The target is 7,8-dihydroneopterin aldolase from Gloeobacterales.

Target sequence: MADCIRVRGITAYGHSGVFAEERQLGQRFIVDLDLQMDLKEASTSDNLDDTLDYAAAIALVRSIVEQEQFALIEAMAERIACRLRQLDKRLSAVRVEVHKPQPPLAGFTGTVAVEVWR

Starting minibinder sequence: SKIERLKRKAAKNARKAQKKVRKMLKKAGGKISKKQYDKSLKLLAKANEKLAAVMKKSGDLGDKELNALFDEASVLMVELMVLLNQ

Structure prediction before any mutation:
Amino acid sequence: MADCIRVRGITAYGHSGVFAEERQLGQRFIVDLDLQMDLKEASTSDNLDDTLDYAAAIALVRSIVEQEQFALIEAMAERIACRLRQLDKRLSAVRVEVHKPQPPLAGFTGTVAVEVWR
Amino acid sequence: SKIERLKRKAAKNARKAQKKVRKMLKKAGGKISKKQYDKSLKLLAKANEKLAAVMKKSGDLGDKELNALFDEASVLMVELMVLLNQ
């Protein structure tokens, strides 16, 4: 079982989507991360340099959601995963889950989410 | 604080815009013209731009009241889309 840093509930407002209303009005997106890396060094040293800077990861995710536009949340999730692996080369795997909490679909009151592993 | 004052003003403007759109939809009697649709969309978009700008400036996107206002705009957008396609 691999060590993991879990970040839940990264909320950002973005204008991604295929519908014109999504692009014009925007909507809230929620991103969850599982960041796999060996945490033994950090757990022994108690040194911040030996672990991933999750504040930087959160800021990176929020910047992608806010400043870039994608038609598909699959593409957004891919972009986030790619950028996170570039942020810290010690990552062995990254799980990115992107949620649309209230997609603009008539009669549908649920959420839509996409999960990728990279 | 200056940020909290901006949040309250943005929320107030968003509530006013959404109330105007609901009133226009009620008067339309189940039909909406493209002109009414465009006007309603512009009001919602302007209000949401202000909400987003204030939340970005504050760094607090977890604000429950402001999130609820974004969600309400989505509901109104769906209502507009349905009516326009009738």
């Amino acid at each position: 079982m691999a060590d993991c840093i879990r970040v839940r509930g990264i909320t950002a407002y973005g204008h991604s989507g295929v519908f014109a209303e999504e692009r014009q009005l925007g909507q809230r997106f929620i991103v969850d991360l599982d960041l796999q890396m060996d945490l033994k060094e950090a757990s022994t040293s108690d040194n911040l340099d030996d672990t991933l800077d999750y504040a930087a990861a959160i800021a990176l995710v929020r910047s992608i959601v806010e400043q870039e536009q994608f038609a598909l949340i699959e593409a957004m999730a891919e972009r986030i995963a790619c950028r996170l692996r570039q942020l810290d080369k010690r990552l062995s795997a990254v799980r990115v889950e992107v949620h649309k909490p209230q997609p603009p679909l008539a009669g549908f009151t649920g959420t839509v989410a996409v999960e990728v592993w990279r | 604080s200056k940020i909290e004052r901006l949040k309250r003003k943005a929320a107030k403007n968003a509530r006013k815009a959404q109330k105007k759109v609901r009133k226009m939809l009620k008067k339309a009697g189940g039909k909406i013209s493209k002109k009414q649709y465009d006007k309603s969309l512009k009001l919602l978009a302007k209000a949401n731009e202000k909400l987003a700008a204030v939340m970005k400036k504050s760094g607090d996107l977890g604000d429950k009241e402001l999130n609820a206002l974004f969600d309400e705009a989505s509901v109104l957008m769906v209502e507009l889309m349905v009516l326009l396609n009738q």

All structures and outcomes here are computed predictions about the interface, and none has been checked by experiment.

## Variant 1: Q18N

Q18N, in the binder's first helix, is far inferior by the score to the starting design, which serves as the reference. Gln18 has no consistent contact with the target, yet with the shorter Asn the binder can no longer be placed confidently. Contacts don't explain this, though Asn's lower helix propensity may matter.

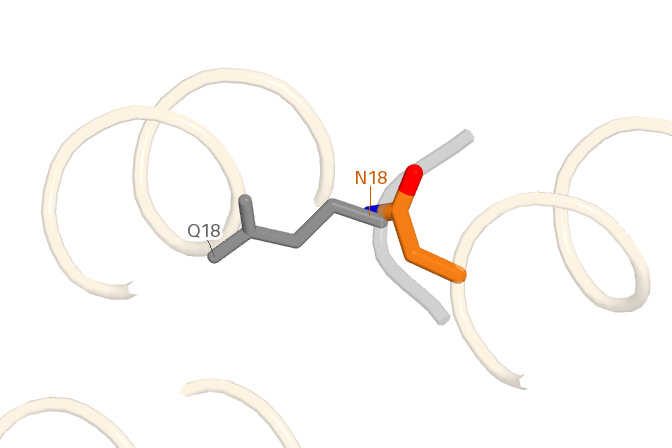
Q18N overlaid on the reference pose, with the old side chain gray and the new one orange; target residues, blue in close-ups, are too distant to appear. Each close-up shows one of several predicted models, with close polar atoms joined by dashes; some don't hold up in repeat predictions, and the text doesn't count them.

## Variant 2: L61W

By the score, L61W is far inferior to the reference. Leu61, in the loop between binder helices 2 and 3, rests against the target's Thr11, Ala12 and Arg62. With Trp there is no reliable binding pose, perhaps because the bulky indole does not fit that space.

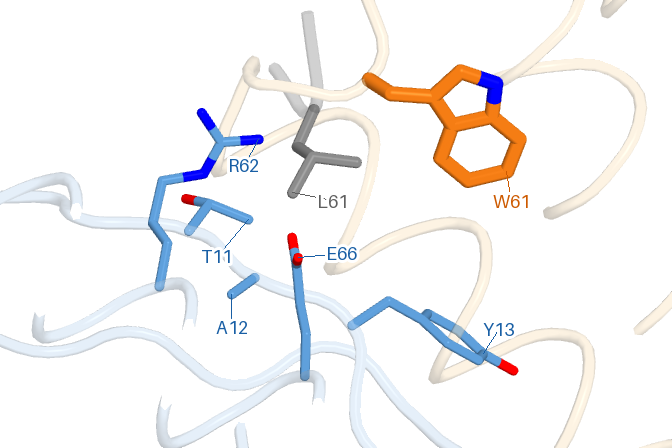
L61W overlaid on the reference pose, with target Thr11, Ala12, Tyr13, Arg62 and Glu66.

## Variant 3: K56H

The helix 2 change K56H also scores as far inferior. Lys56 only grazes target Glu66 and Gln67, while the His variant has no clear placement. A long, positive side chain plausibly suits the acidic Glu66 better than a short, mostly neutral ring.

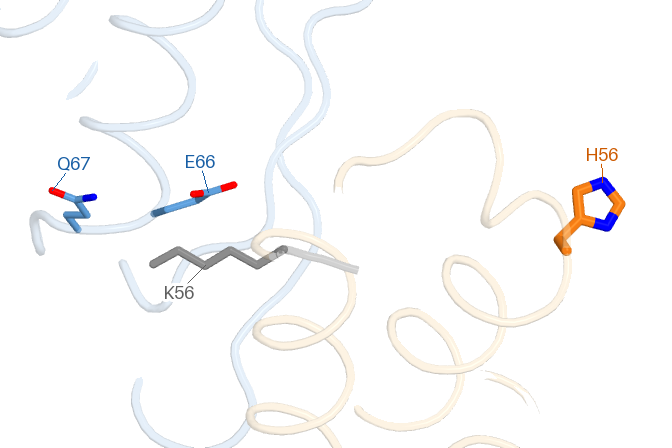
K56H overlaid on the reference pose, beside target Glu66 and Gln67.

## Variant 4: M77Y

M77Y, in helix 3, gives a variant far inferior by the score. Met77 lies against target Glu21, Leu25 and Pro104, and Tyr leaves the docking uncertain. The flexible Met can probably mold itself to this patch in a way a rigid ring cannot.

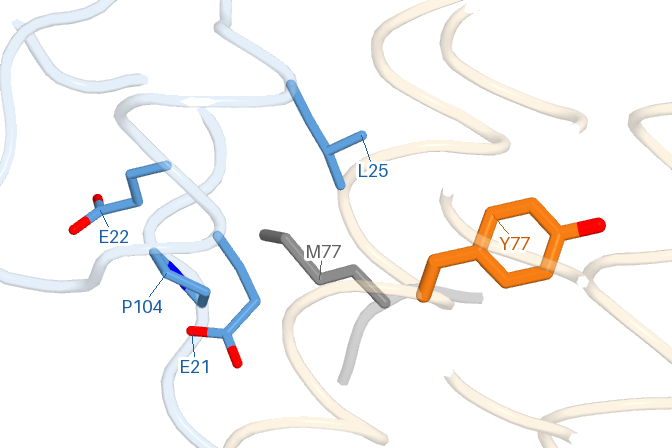
M77Y with target Glu21, Glu22, Leu25 and Pro104.

## Variant 5: N67T

The score rates N67T far inferior to the reference. Asn67, on helix 3, sits against target Arg28, and no dependable complex is predicted with Thr. Branching close to the backbone may strain the helix or spoil the fit against the arginine.

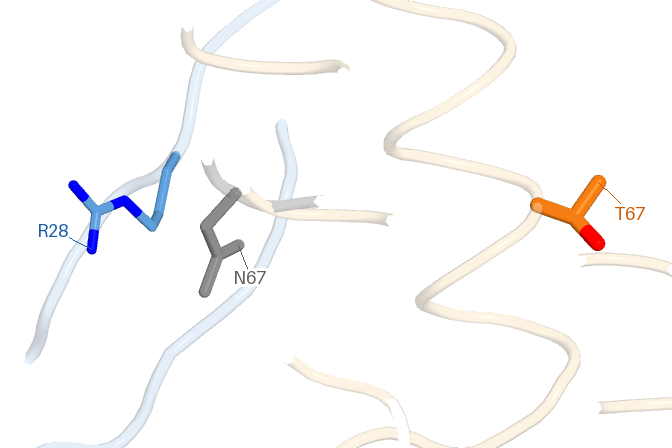
N67T overlaid on the reference pose, next to target Arg28.

## Variant 6: M77H

With M77H, the binder is inferior by the score. Met77's packing against target Glu21, Leu25 and Pro104 again gives way to an uncertain pose. His costs less than Tyr, but both results suggest that this spot prefers a pliable, nonpolar chain.

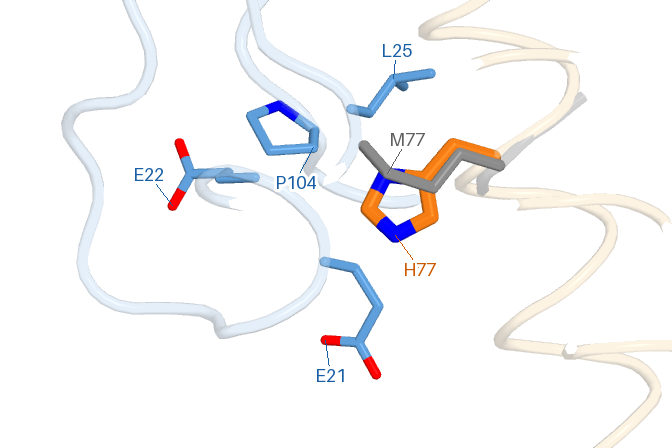
M77H with target Glu21, Glu22, Leu25 and Pro104.

## Variant 7: V78L

V78L comes out far inferior by the score. Val78, on helix 3, meets Pro104 and Ala106 in a target loop, whereas the Leu variant cannot be positioned with confidence. Both side chains are hydrophobic, so the likely problem is Leu's extra length or different shape.

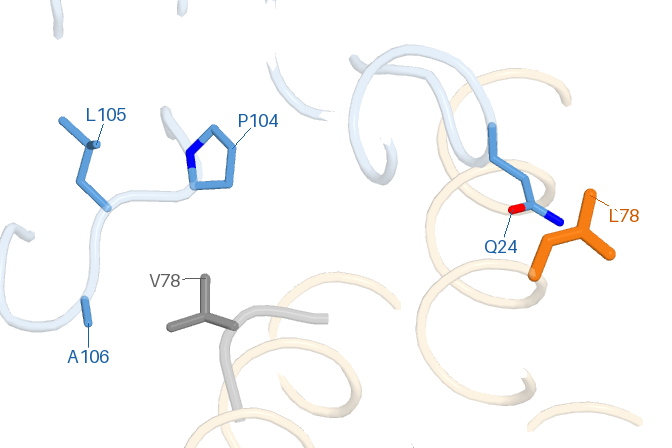
V78L overlaid on the reference pose, with target Gln24, Pro104, Leu105 and Ala106.

## Variant 8: G59E

The loop change G59E is far inferior by the score, so the starting design remains the reference. Gly59 just brushes target Arg62. Glu could in principle pair with that arginine, but no trustworthy pose emerges. The binder's loop may need the backbone freedom of glycine.

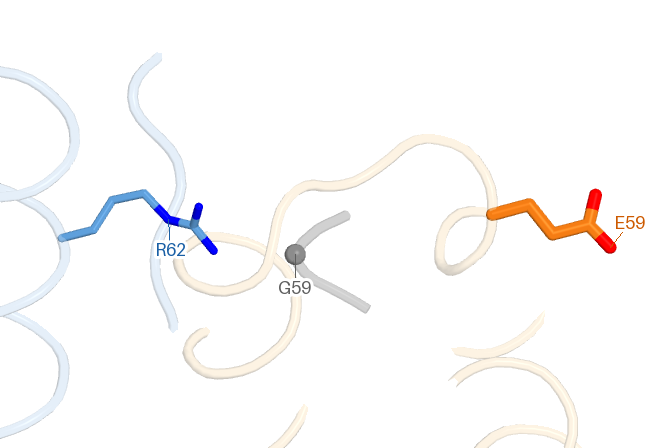
G59E overlaid on the reference pose, near target Arg62.

## Variant 9: Y37F

Y37F, in helix 2, is far superior by the score and becomes the reference. Tyr37 hydrogen-bonds to target Glu21, while Phe, lacking the hydroxyl, packs against the same residue. Binder Ala73 also gains contact with target Leu25. Dropping the hydrogen bond may let the helices settle more favorably, and a glutamate does offer nonpolar carbons to pack against.

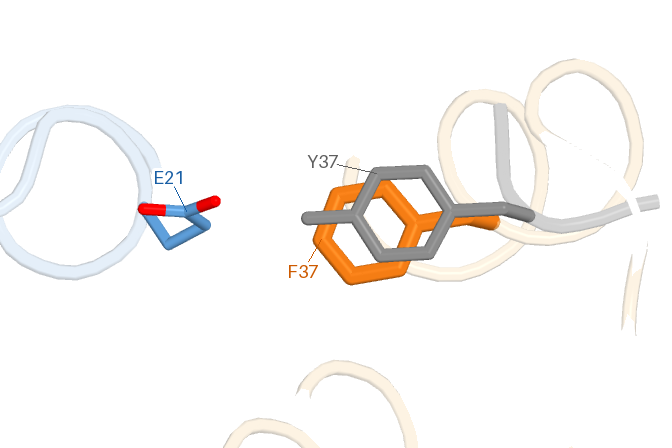
Y37F beside target Glu21.

## Variant 10: L61H

Added to Y37F, L61H is superior by the score and is carried forward. In the Phe37 design, Leu61 packs only against target Arg62, and His61 does the same, so the contacts don't account for the gain. A compact, polar ring may be better suited to lying beside the arginine.

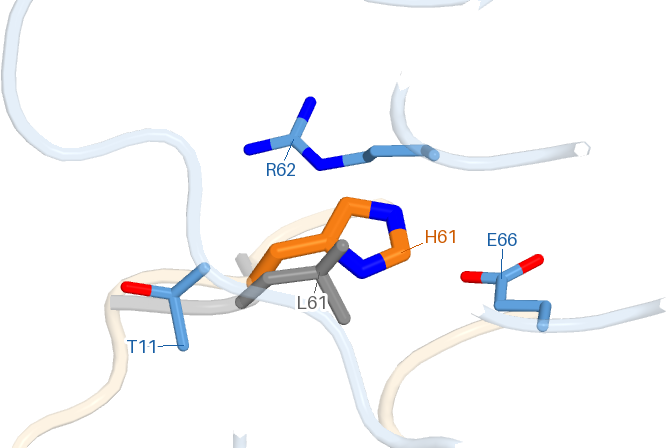
L61H with target Thr11, Arg62 and Glu66.

## Variant 11: S74Y

Against the reference carrying Phe37 and His61, S74Y is far inferior by the score. Ser74, on helix 3, touches target Gln102. Tyr keeps that contact, reaches target Glu22, Leu25, Gln27 and Pro104, and hydrogen-bonds to Glu22. Binder Asn48 also gains a hydrogen bond to target Tyr13. More contact need not mean a better fit, and the large ring may crowd this part of the interface.

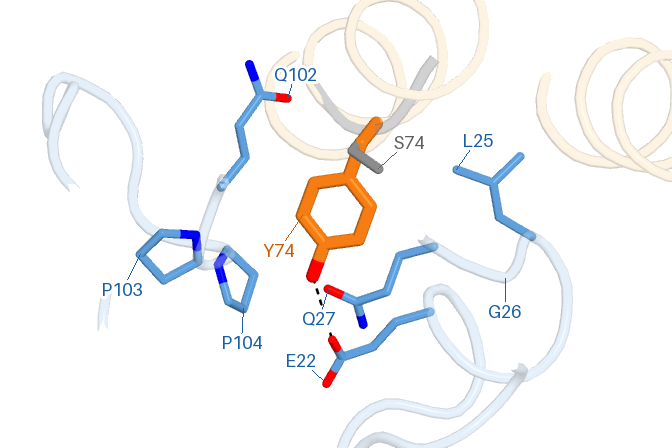
S74Y among target Glu22, Leu25, Gln27, Gln102 and Pro104.

## Variant 12: H61Q

H61Q scores as inferior, so His61 stays. Both side chains lie against target Arg62, leaving no change in contacts to explain the result. Polarity alone seems insufficient, and His may offer a useful flat face without the bulk of Trp.

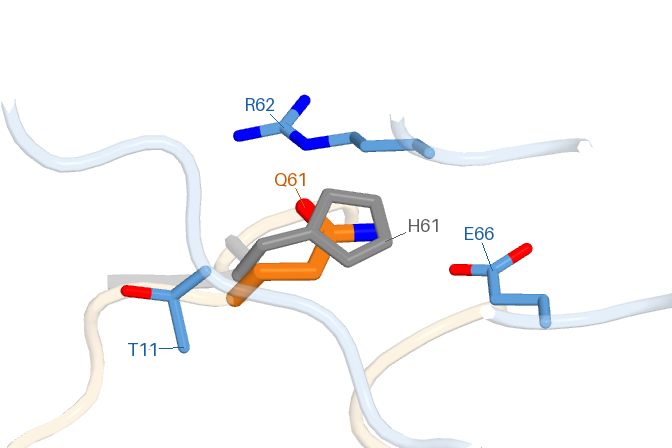
H61Q with target Thr11, Arg62 and Glu66.

## Variant 13: D71L

By the score, the helix 3 change D71L is far inferior. Asp71 forms a salt bridge with target Arg28 and touches target Gln102, and Leu retains only the Gln102 contact. Binder Asn48 also loses its hydrogen bond to the backbone of target Leu25.

Elsewhere, binder Lys56 gains a salt bridge to target Glu66, and binder His61 packs against target Thr11 and hydrogen-bonds to its backbone. These gains do not compensate, which suggests that the charge pair with Arg28 is important, although the lost Asn48 bond may contribute.

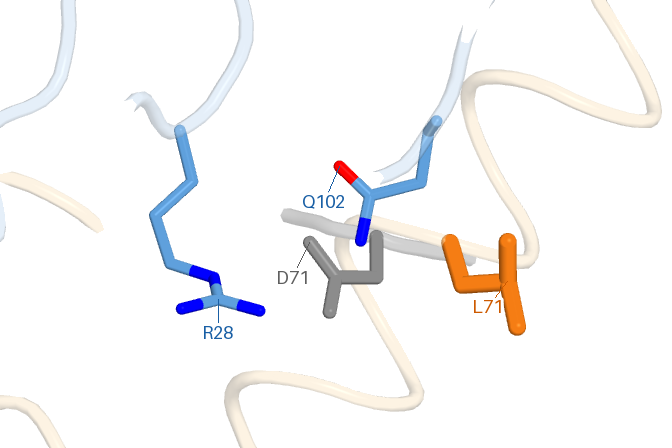
D71L with target Arg28 and Gln102.

## Variant 14: V75E

V75E, also in helix 3, is inferior to the reference by the score. Val75 and its Glu replacement both merely skim target Gln102, so the contacts offer no explanation. A nonpolar side chain may be preferable at this edge of the interface.

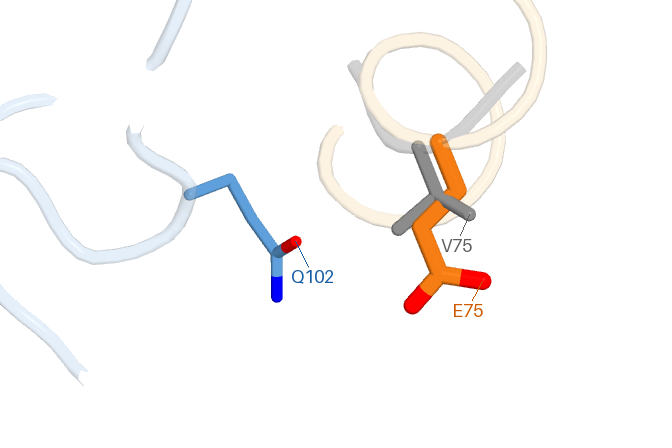
V75E near target Gln102.

## Variant 15: V75S

The score likewise marks V75S as inferior. Val75's glancing contact with target Gln102 disappears, and Ser finds no lasting partner. Since both a charged and a small polar replacement fall short, Val's hydrophobic surface may be useful despite its marginal contact.

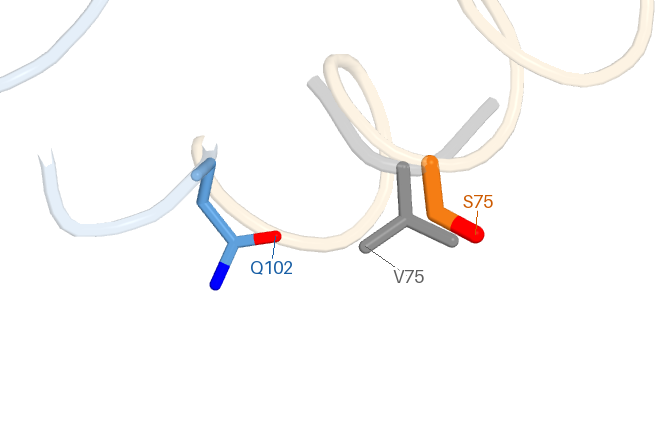
V75S near target Gln102.

## Variant 16: M77N

M77N leaves the binder inferior by the score. In the current reference, Met77 nestles against target Glu21, Glu22 and Leu25. Asn keeps the Leu25 contact and hydrogen-bonds to the Glu21 backbone, but gives up the packing against the glutamates. Taken with Tyr and His, this points to a need for Met's combination of reach, flexibility and nonpolar surface.

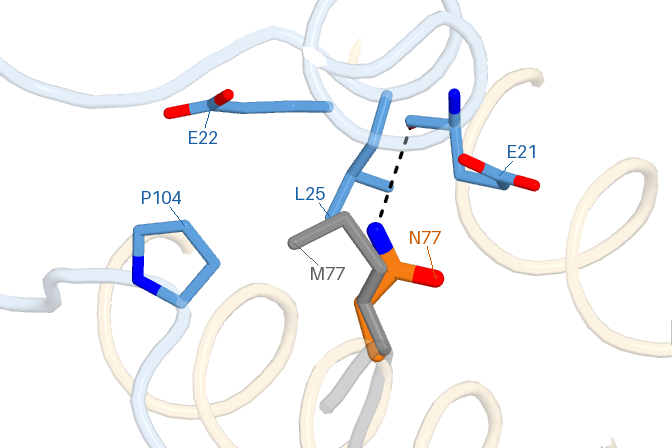
M77N with target Glu21, Glu22, Leu25 and Pro104.

## Variant 17: S74N

S74N is inferior by the score. Asn preserves Ser74's contact with target Gln102 and adds a hydrogen bond to the backbone of target Gly26. As with Tyr, a larger side chain adds interactions yet fares worse. The milder penalty for Asn fits the idea that space here is limited.

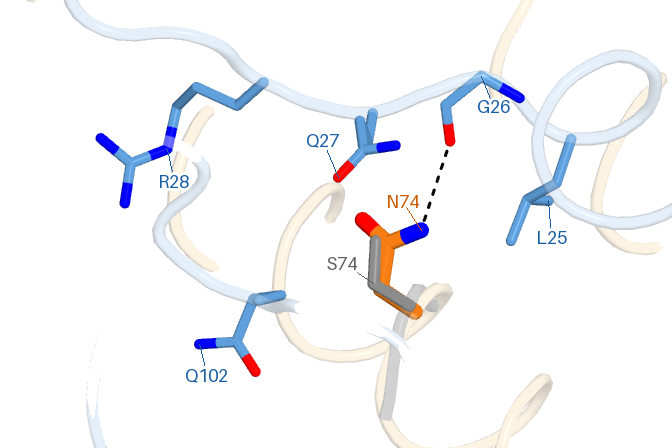
S74N among target Leu25, Gly26, Gln27, Arg28 and Gln102.

## Variant 18: F70I

The helix 3 change F70I is superior by the score and joins the reference. Phe70 leans on target Tyr13, while Ile contacts both Tyr13 and Gln27. Binder Glu49 now packs against Tyr13 and hydrogen-bonds to it and to target His15, while binder Ala45 loses contact with target Gln24. The smaller side chain may let helix 2 approach Tyr13 more closely, so part of the benefit could be indirect.

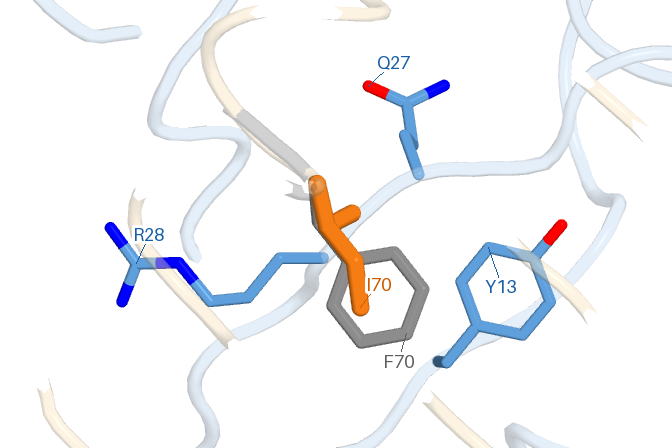
F70I with target Tyr13, Gln27 and Arg28.

## The best design and what the target favors

The best design combines Y37F, L61H and F70I. It is far superior to the start by the score, and its interface is predicted with confidence.

Final sequence: SKIERLKRKAAKNARKAQKKVRKMLKKAGGKISKKQFDKSLKLLAKANEKLAAVMKKSGDHGDKELNALIDEASVLMVELMVLLNQ

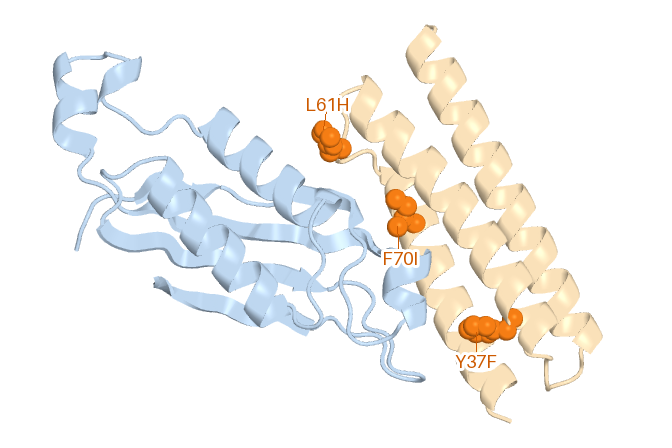
The final complex, with the target pale blue, the binder pale orange, and the changed side chains Phe37, His61 and Ile70 as orange spheres.

The predictions favor nonpolar packing over the target helix that carries Glu21 and Leu25. Binder Phe37, Leu41, Ala45, Ala73, Met77 and Met81 cover this area, and Val78 meets the target's nearby Pro104 and Ala106. Phe is preferred to Tyr at binder position 37, flexible Met to Tyr, His or Asn at 77, and Val to Leu at 78.

Around target Tyr13, the favored arrangement has aliphatic Ile70 alongside binder Asn48, Glu49 and Ala52. Glu49 hydrogen-bonds to target Tyr13 and His15, and Asn48 to the backbone of target Leu25, though neither binder position is varied here.

At the target's arginines and Glu66, the predictions favor charged or polar partners. Binder Asp71 pairs with target Arg28, with Asn67 packed alongside. Binder Lys56 pairs with target Glu66, and binder His61 lies against target Arg62.

On the binder, the predictions argue against enlarging Ser74, making Val75 polar, replacing Asp71 with a hydrophobic residue, or putting Trp or Gln at 61. They also favor keeping Gln18 and Gly59, although these, like positions 56, 67 and 78, are varied only in the starting design, whose pose is easily disrupted. Added hydrogen bonds are no guarantee of better predicted binding here, and side chains of the appropriate size and shape appear to matter more.